Side-chain variants of a nanobody designed against a Halobacillus N-acetyltransferase

The target is an N-acetyltransferase from Halobacillus.

Target sequence: MELKVQQIKPEQTYNLRHIILRPHQSFKACQYETDHDDNAFHIGAFHNDELVSVGSIYLESHPEFNKCKQYRLRAMATVEAFRNKGAGRAVVDFAEKIIKHHDGELLWCKGRTTVEEYYKKLGFKPFGEVFDYPPIGPHLIMYKKIQK

Starting nanobody (VHH) sequence: EVQLLESGGGLVQPGGSLRLSCAASGFYFDFLSMSWVRQAPGKGPEWVSGITAFIGTTYYADSVQGRFTISRDNSKNTLYLQMNSLRAEDTAVYYCARVLGTISSVRDNLNYELSRGQGTLVTVSS

This is the structural model for those sequences.
Amino acid sequence: MELKVQQIKPEQTYNLRHIILRPHQSFKACQYETDHDDNAFHIGAFHNDELVSVGSIYLESHPEFNKCKQYRLRAMATVEAFRNKGAGRAVVDFAEKIIKHHDGELLWCKGRTTVEEYYKKLGFKPFGEVFDYPPIGPHLIMYKKIQK
Amino acid sequence: EVQLLESGGGLVQPGGSLRLSCAASGFYFDFLSMSWVRQAPGKGPEWVSGITAFIGTTYYADSVQGRFTISRDNSKNTLYLQMNSLRAEDTAVYYCARVLGTISSVRDNLNYELSRGQGTLVTVSS
Repeated sequence: MELKVQQIKPEQTYNLRHIILRPHQSFKACQYETDHDDNAFHIGAFHNDELVSVGSIYLESHPEFNKCKQYRLRAMATVEAFRNKGAGRAVVDFAEKIIKHHDGELLWCKGRTTVEEYYKKLGFKPFGEVFDYPPIGPHLIMYKKIQK
Repeated sequence: EVQLLESGGGLVQPGGSLRLSCAASGFYFDFLSMSWVRQAPGKGPEWVSGITAFIGTTYYADSVQGRFTISRDNSKNTLYLQMNSLRAEDTAVYYCARVLGTISSVRDNLNYELSRGQGTLVTVSS
């Protein structure tokens, strides 16, 4: 299966964010205020000319990762037919290239413990303790160091 | 709210033509692949045609290849199906549908169709 991965506009991510991540919320809830920041980047993986996986990175530091340039990964969504077929890895790999080009040192995400194994398969490591975030449930920070 | 409103169906004689329309709202039509699915009386649903969002590459079921033409007008958020050389076996309710993922996924498994309107009835009869 061949994927073409490229930087995309934030508007191109909104259908998948809505359909996959927030199907019961308004379409506007899928649009983050920071999506249009100069330091935000959006990535899409295409099979032929159809978008099958997205992810977004934002210049944002987490307090526990002091003294380095950091990007936060958000809004990862892969269509069901393309899960476990490398589409999510392709998005993350491309995000790392963008981060490296901008002298970023670390990519991190915050998510429910139910997605921990997914991110471990993408090369992320847990950081710190699992913490509750009521009413949503247990969460953890995951990170990946960016090679020079 | 996502809405898909099909129109243009009706009664037509064999060999005739019809043009179906689907007005879309509540999502970014420009960035989503679309398809037509039909369901004949007493039968299961059948994928008919699809068109990609970006390049507009078109795909057709063997049963309609050469007779039907799918198109889209992104400025009007509208999907079309031009049906020529109609046959009795084309009689069905026709639905437009959003494609989750790829058109090949919907062709192979209609569960990847997300939403559809009420459909528009096409009857091909003498």

All structures and binding outcomes described here are computational predictions rather than measurements.

Candidate 1. The edit is phenylalanine 54 to asparagine, in the binder's CDR2 (numbering is sequential along each chain, not by an antibody scheme). Phe54 only grazes target Gln12 and Asp49. Predicted binding is weaker than for the starting design, which remains the incumbent, the best design so far. The variant cannot be placed reliably on the target, and the ring's sparse contacts do not explain the loss.

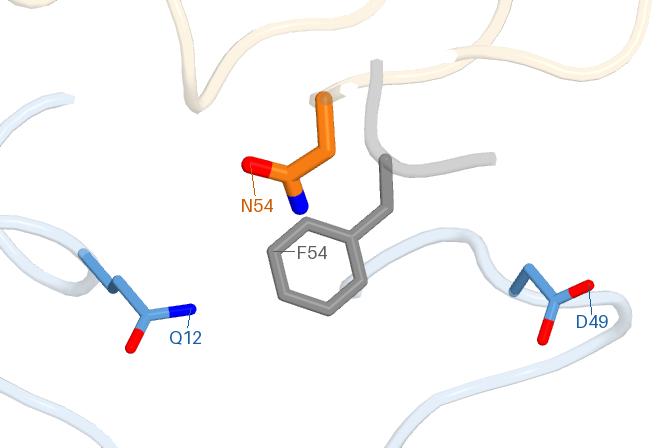
Phenylalanine 54 to asparagine beside target Gln12 and Asp49, with the old side chain gray, the new one orange and target residues blue. The close-ups each come from a single predicted structure, whose polar contacts are dashed; the text goes by what most predictions agree on, which may be fewer bonds.

Candidate 2. Arginine 98 to tyrosine alters a CDR3 residue in faint contact with target Ile19. The edit is predicted to diminish binding greatly and is dropped. No dependable pose emerges. With so little direct contact at stake, Arg98 may matter for supporting the base of the loop, where a rigid ring could fit poorly.

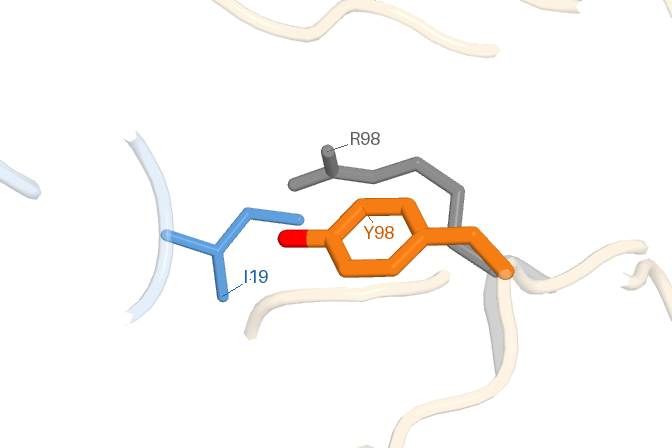
Arginine 98 to tyrosine, with target Ile19.

Candidate 3. Threonine 52 to proline in CDR2 is paired with serine 105 to threonine in CDR3. Thr52 hydrogen-bonds to target Asp49 and rests against both it and Glu50, while Ser105 brushes target Ala81 and Phe82. This is a far poorer predicted binder, and the incumbent stands. Its placement is uncertain. Proline removes a hydroxyl and constrains the backbone, a plausible cause, although the two edits are not separated.

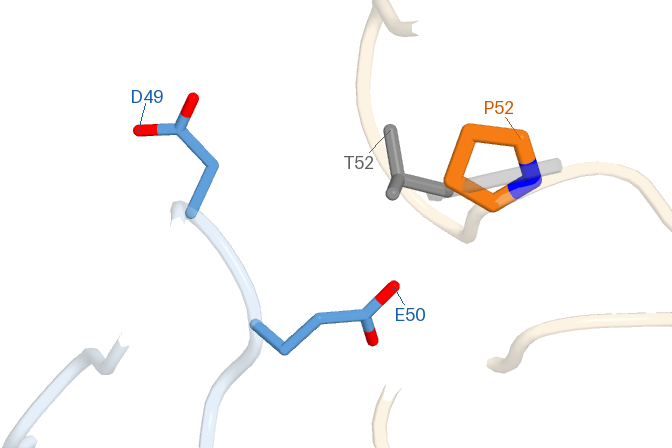
Threonine 52 to proline, with target Asp49 and Glu50.

Candidate 4. The edits are serine 33 to histidine in CDR1 and glycine 101 to valine in CDR3. Ser33 hydrogen-bonds to target Glu50, and Gly101 lightly contacts target Glu50, Leu51 and Val79. The pair is predicted to destabilize the complex severely, so neither is kept. New contacts cannot be assigned with confidence. Both edits enlarge small residues facing the same target strand, and either could crowd it.

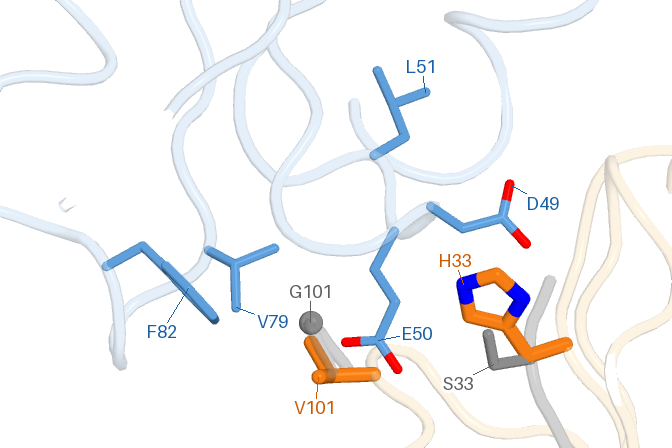
Glycine 101 to valine and serine 33 to histidine, with target Asp49, Glu50, Leu51, Val79 and Phe82.

Candidate 5. Isoleucine 103 to glycine removes the side chain from a CDR3 residue whose backbone hydrogen-bonds to target Glu50. By the score, the variant is far inferior, and it is set aside. It has no well-defined binding pose. Glycine could in principle make the same bond, so the branched side chain probably helps hold the backbone in position.

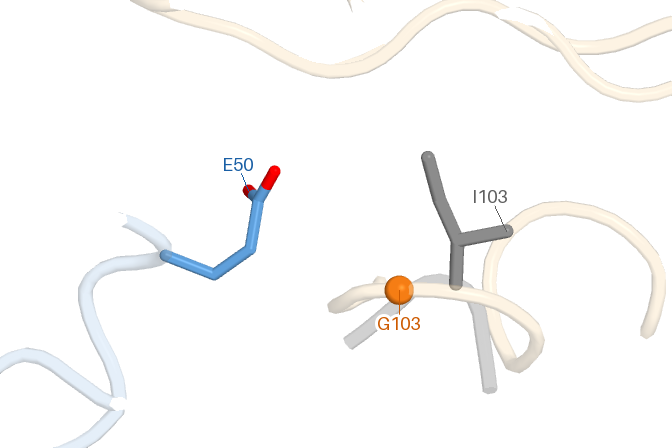
Isoleucine 103 to glycine, with target Glu50.

Candidate 6. In CDR3, the edit leucine 100 to arginine replaces a side chain lying against target Ile19. Predicted binding is much weaker, and leucine stays. The modelled arrangement is unreliable, but a likely difficulty is that a long, charged side chain would have to shed water to occupy a nonpolar site.

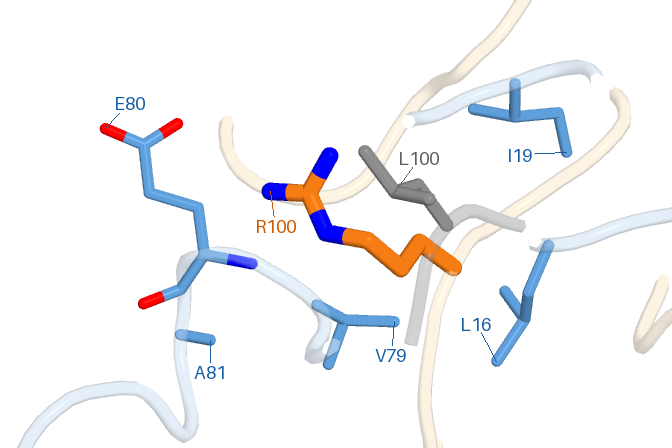
Leucine 100 to arginine, overlaid on the incumbent's pose, with target Leu16, Ile19, Val79, Glu80 and Ala81.

Candidate 7. Leucine 32 to valine in CDR1 accompanies phenylalanine 54 to tyrosine in CDR2. Both original residues make marginal contacts, Leu32 with target Asn15 and Ile19, and Phe54 with target Gln12 and Asp49. The result is a poorer predicted binder, leaving the incumbent in place. Val32 packs against target Asn15, and Tyr54 hydrogen-bonds to target Gln12. Binder Phe27 also meets target Phe27, and binder Arg98 hydrogen-bonds to target Asn15. However, binder Tyr28 loses its backbone hydrogen bond to that asparagine, and binder Tyr112 leaves target Ala81. These losses may outweigh the gains.

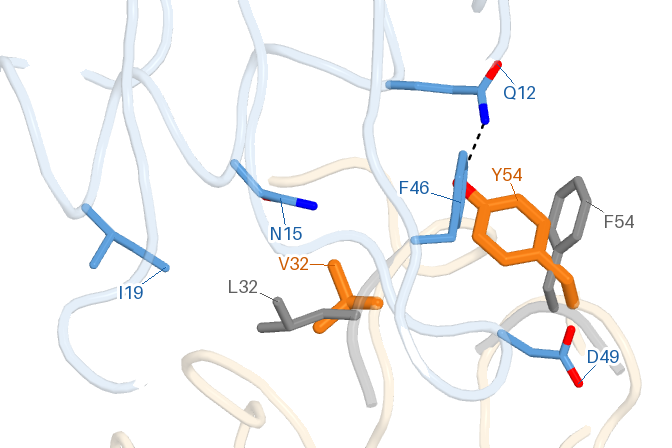
Phenylalanine 54 to tyrosine and leucine 32 to valine, with target Gln12, Asn15, Ile19, Phe46 and Asp49.

Candidate 8. This candidate combines isoleucine 55 to lysine in CDR2 with serine 105 to leucine in CDR3. Ile55 meets target Asp49 through packing and a backbone hydrogen bond, whereas Ser105 scarcely reaches target Ala81 and Phe82. Predicted binding is stronger, and the candidate becomes the incumbent. Lys55 retains both interactions with Asp49, and Leu105 now packs against Ala81 and Phe82. A positive charge near the aspartate and fuller coverage of a nonpolar patch could each contribute.

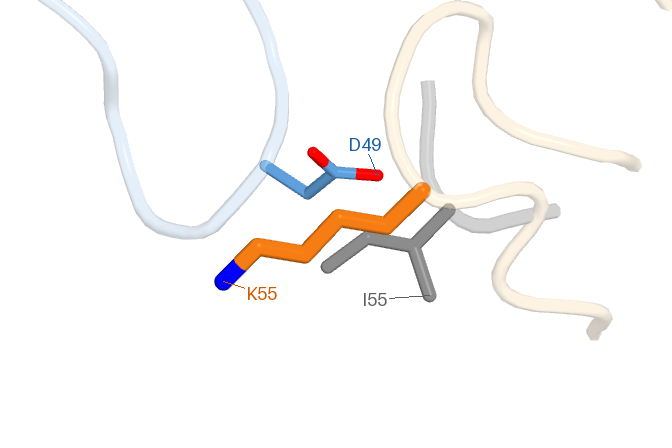
Isoleucine 55 to lysine, with target Asp49.

Candidate 9. Serine 33 to histidine is now made alone, replacing the CDR1 residue that hydrogen-bonds to target Glu50. It is predicted to diminish binding sharply and is not retained. As in candidate 4, no trustworthy pose results. Histidine is thus enough for a large loss here, probably because its ring cannot reproduce a close hydrogen bond in the space that serine occupies.

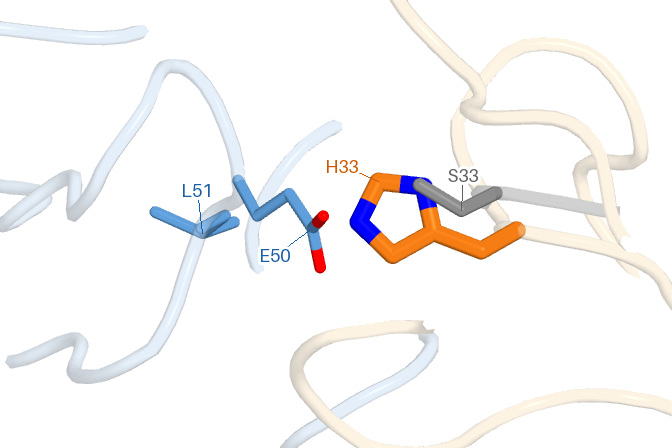
Serine 33 to histidine, with target Glu50 and Leu51.

Candidate 10. Phenylalanine 54 to asparagine in CDR2 is combined with leucine 114 to alanine in CDR3. Phe54 skims target Asp49, and Leu114 sits against target Ile19. The candidate is far superior by the score, and both edits pass into the new incumbent. Asn54 stays peripheral, while Ala114 still contacts Ile19. Elsewhere, binder Phe27, Arg98 and Leu100 gain packing against target Phe27, Ile19 and Ile20, respectively. A smaller residue at 114 may let the binder settle closer to this helical surface. That reading fits the loss with asparagine alone in candidate 1, but the background has changed and alanine is never tested separately.

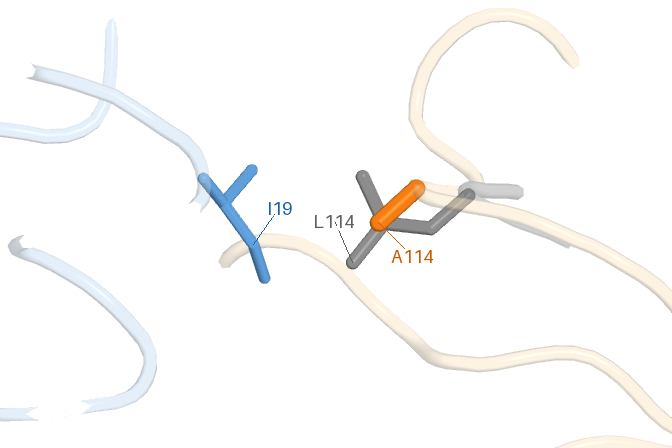
Leucine 114 to alanine, with target Ile19.

Candidate 11. The edits are leucine 32 to aspartate in CDR1 and threonine 102 to histidine in CDR3. In the incumbent, Leu32 rests on target Asn15, and Thr102 lies against target Glu50 and Phe82. Predicted binding is far weaker, and both edits are discarded. The binder's position is unresolved. Burying a carboxylate at 32 or forcing a ring into the space at 102 could each be responsible.

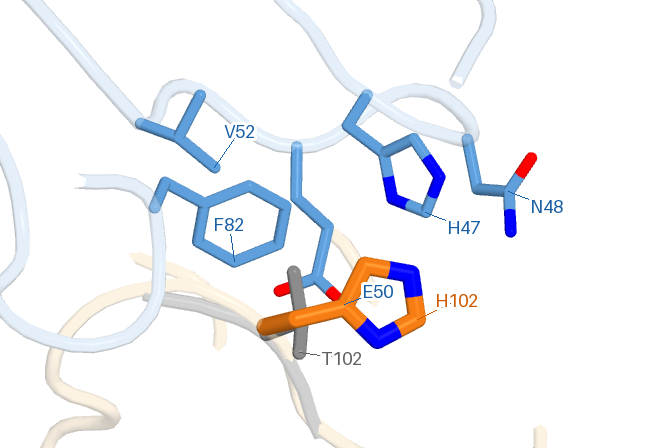
Threonine 102 to histidine, with target His47, Asn48, Glu50, Val52 and Phe82.

Candidate 12. CDR1 receives two edits, phenylalanine 31 to lysine and serine 33 to lysine. Phe31 covers target Glu11 and Gln12, and Ser33 hydrogen-bonds to target Glu50. Together the edits are predicted to destabilize the complex greatly, and the incumbent is unchanged. No credible pose is available. Although both positions face glutamates, charge attraction apparently cannot make up for losing the aromatic surface, the small hydroxyl side chain, or both.

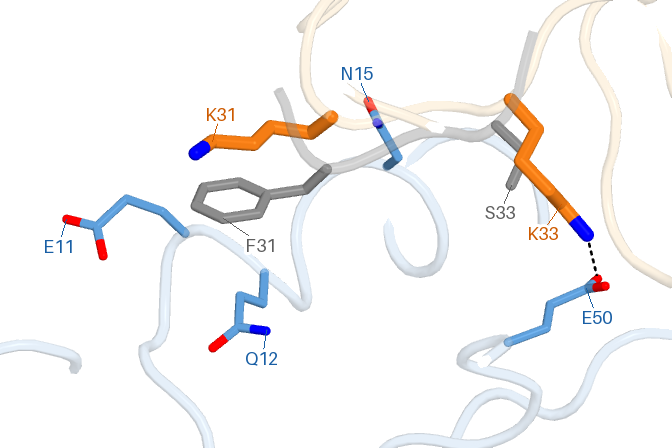
Phenylalanine 31 to lysine and serine 33 to lysine, with target Glu11, Gln12, Asn15 and Glu50.

Candidate 13. Arginine 98 to phenylalanine and leucine 100 to phenylalanine are made together in CDR3. Both original residues contact target Ile19, and Leu100 also reaches target Ile20 and Val79. The variant is a much poorer predicted binder and goes no further. Its contacts are too uncertain to describe. The patch is nonpolar but may lack room for rigid rings, which would agree with the result for tyrosine at 98 in candidate 2. The separate cost at 100 is unknown.

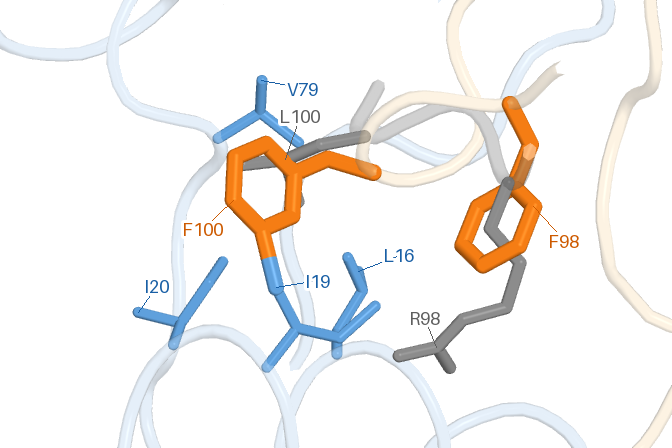
Leucine 100 to phenylalanine and arginine 98 to phenylalanine, with target Leu16, Ile19, Ile20 and Val79.

Candidate 14. Threonine 102 to serine takes a methyl group from the CDR3 side chain that lies against target Glu50 and Phe82. The candidate is far inferior by the score, so threonine is retained. Ser102 makes only glancing contact with those residues, and binder Leu100 loses its packing against target Ile20. The methyl group probably both fills space at the interface and steadies the neighbouring loop.

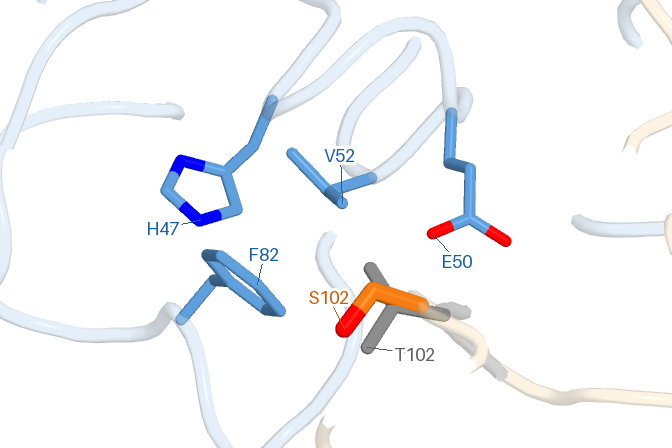
Threonine 102 to serine, with target His47, Glu50, Val52 and Phe82.

Candidate 15. Tyrosine 28 to asparagine in CDR1 is paired with leucine 105 to isoleucine in CDR3. Tyr28 packs against target Glu11, Tyr14 and Phe27 and makes a backbone hydrogen bond to target Asn15, while Leu105 covers target Ala81 and Phe82. The pair is predicted to diminish binding and is not adopted. Asn28 keeps the Asn15 bond and the Phe27 contact and adds a hydrogen bond to the Glu11 backbone, but no longer packs against Glu11 or Tyr14. Ile105 retains only Phe82. Reduced packing at either site may outweigh the added bond.

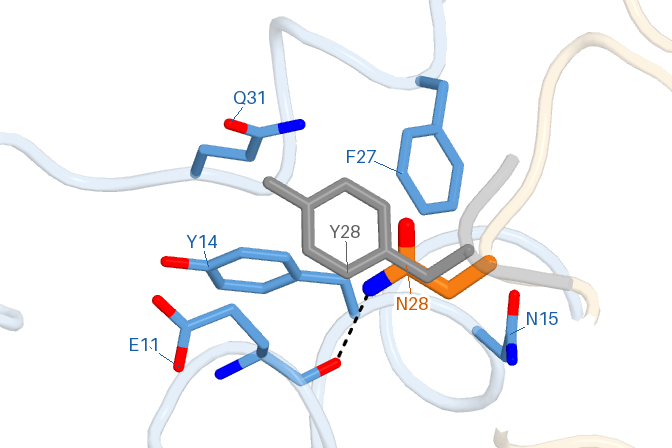
Tyrosine 28 to asparagine, with target Glu11, Tyr14, Asn15, Phe27 and Gln31.

Candidate 16. Glutamate 113 to isoleucine changes a CDR3 residue with no persistent target contact. The edit is predicted to boost binding, and this variant takes over as the incumbent. Ile113 likewise makes no lasting contact, but its neighbour Tyr112 gains packing against target Val79 and a hydrogen bond to the backbone of target Ala81. The effect appears indirect, perhaps because a β-branched residue favors a loop shape that presents the tyrosine better.

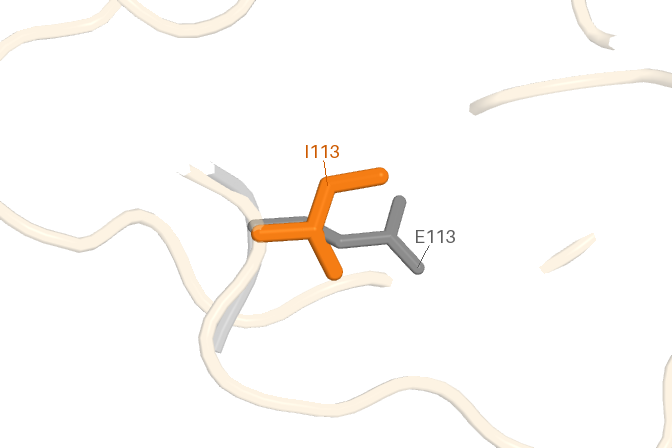
Glutamate 113 to isoleucine, with no target residue near enough to be drawn.

Candidate 17. The binder's CDR1 takes the edits phenylalanine 27 to lysine and leucine 32 to phenylalanine. Binder Phe27 rests against target Phe27, and Leu32 against target Asn15. Predicted binding is much weaker, and the incumbent holds. Lys27 has no stable contact, while Phe32 packs against target Asn15 and Phe27. Binder Val2 also reaches target Phe27, and binder Arg98 hydrogen-bonds to target Asn15 and His18. Meanwhile, binder Tyr28 and Ser33 lose their hydrogen bonds to target Asn15 and Glu50, respectively, and binder Leu100 leaves target Val79. The interface seems to shift, trading established contacts for less useful ones.

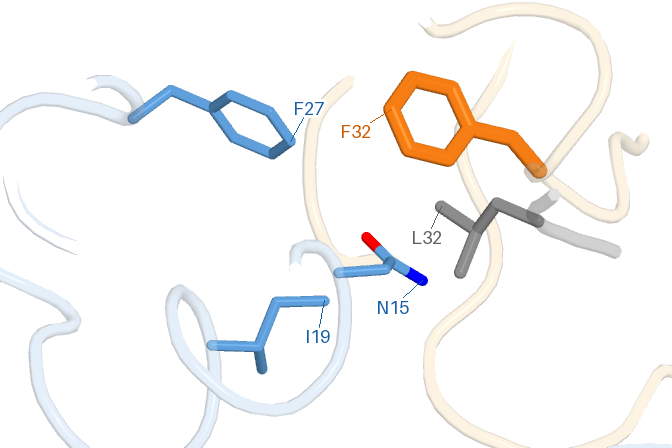
Leucine 32 to phenylalanine, with target Asn15, Ile19 and Phe27.

Candidate 18. Phenylalanine 31 to tyrosine in CDR1 is combined with threonine 102 to serine in CDR3. Phe31 contacts target Glu11 and Gln12, and Thr102 contacts target Glu50 and Phe82. This is a far poorer predicted binder, and neither edit is kept. Tyr31 preserves the ring's contacts, but Ser102 packs only against Glu50, and binder Tyr112 loses its hydrogen bond to target Ala81. Given candidate 14, serine could account for the decline, leaving the effect of tyrosine unresolved.

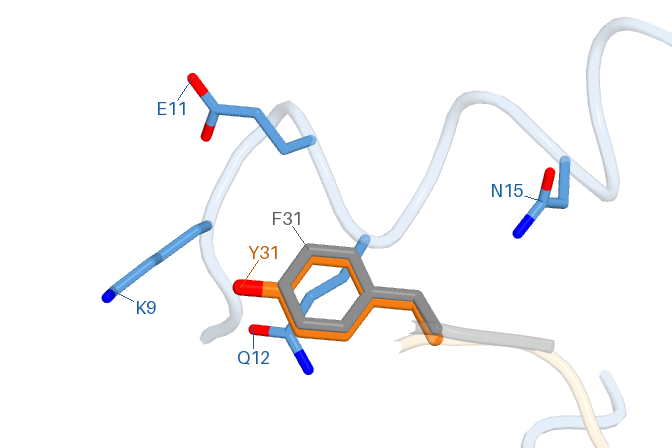
Phenylalanine 31 to tyrosine, with target Lys9, Glu11, Gln12 and Asn15.

The best design overall is candidate 16, a far better predicted binder than the starting design, with a confidently modelled interface. It carries isoleucine 55 to lysine, serine 105 to leucine, phenylalanine 54 to asparagine, leucine 114 to alanine and glutamate 113 to isoleucine.

Final sequence: EVQLLESGGGLVQPGGSLRLSCAASGFYFDFLSMSWVRQAPGKGPEWVSGITANKGTTYYADSVQGRFTISRDNSKNTLYLQMNSLRAEDTAVYYCARVLGTISLVRDNLNYIASRGQGTLVTVSS

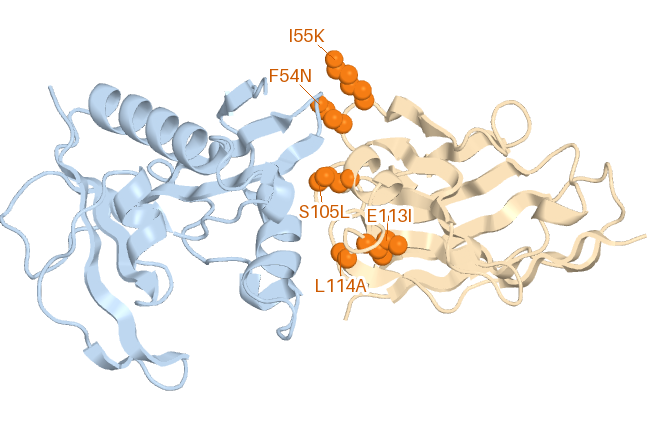
The whole final complex, with the target pale blue, the binder pale orange and side chains that differ from the start as orange spheres.

Around target Glu50, the predictions favor compact, closely fitted binder residues: serine at 33 for a hydrogen bond, threonine at 102 for packing that extends to target Phe82, and isoleucine at 103, whose backbone supplies another hydrogen bond. Nearby, they favor keeping binder Thr52, along with Lys55, which forms a salt bridge with target Asp49 in the final model.

For the nonpolar surface of target Ile19, Ile20, Val79, Ala81 and Phe82, the favored binder offers leucines at 100 and 105, a flexible arginine at 98, a small alanine at 114 and a tyrosine at 112, aided indirectly by isoleucine at 113. In CDR1, it presents aromatic rings at 27, 28 and 31 and leucine at 32 to target Glu11, Gln12, Tyr14, Asn15 and Phe27.

The predictions most clearly disfavor a bulky residue at binder position 33, a ring at 98, arginine at 100, serine at 102 and glycine at 103. They also caution against adding hydrogen bonds or complementary charges at the expense of existing fit.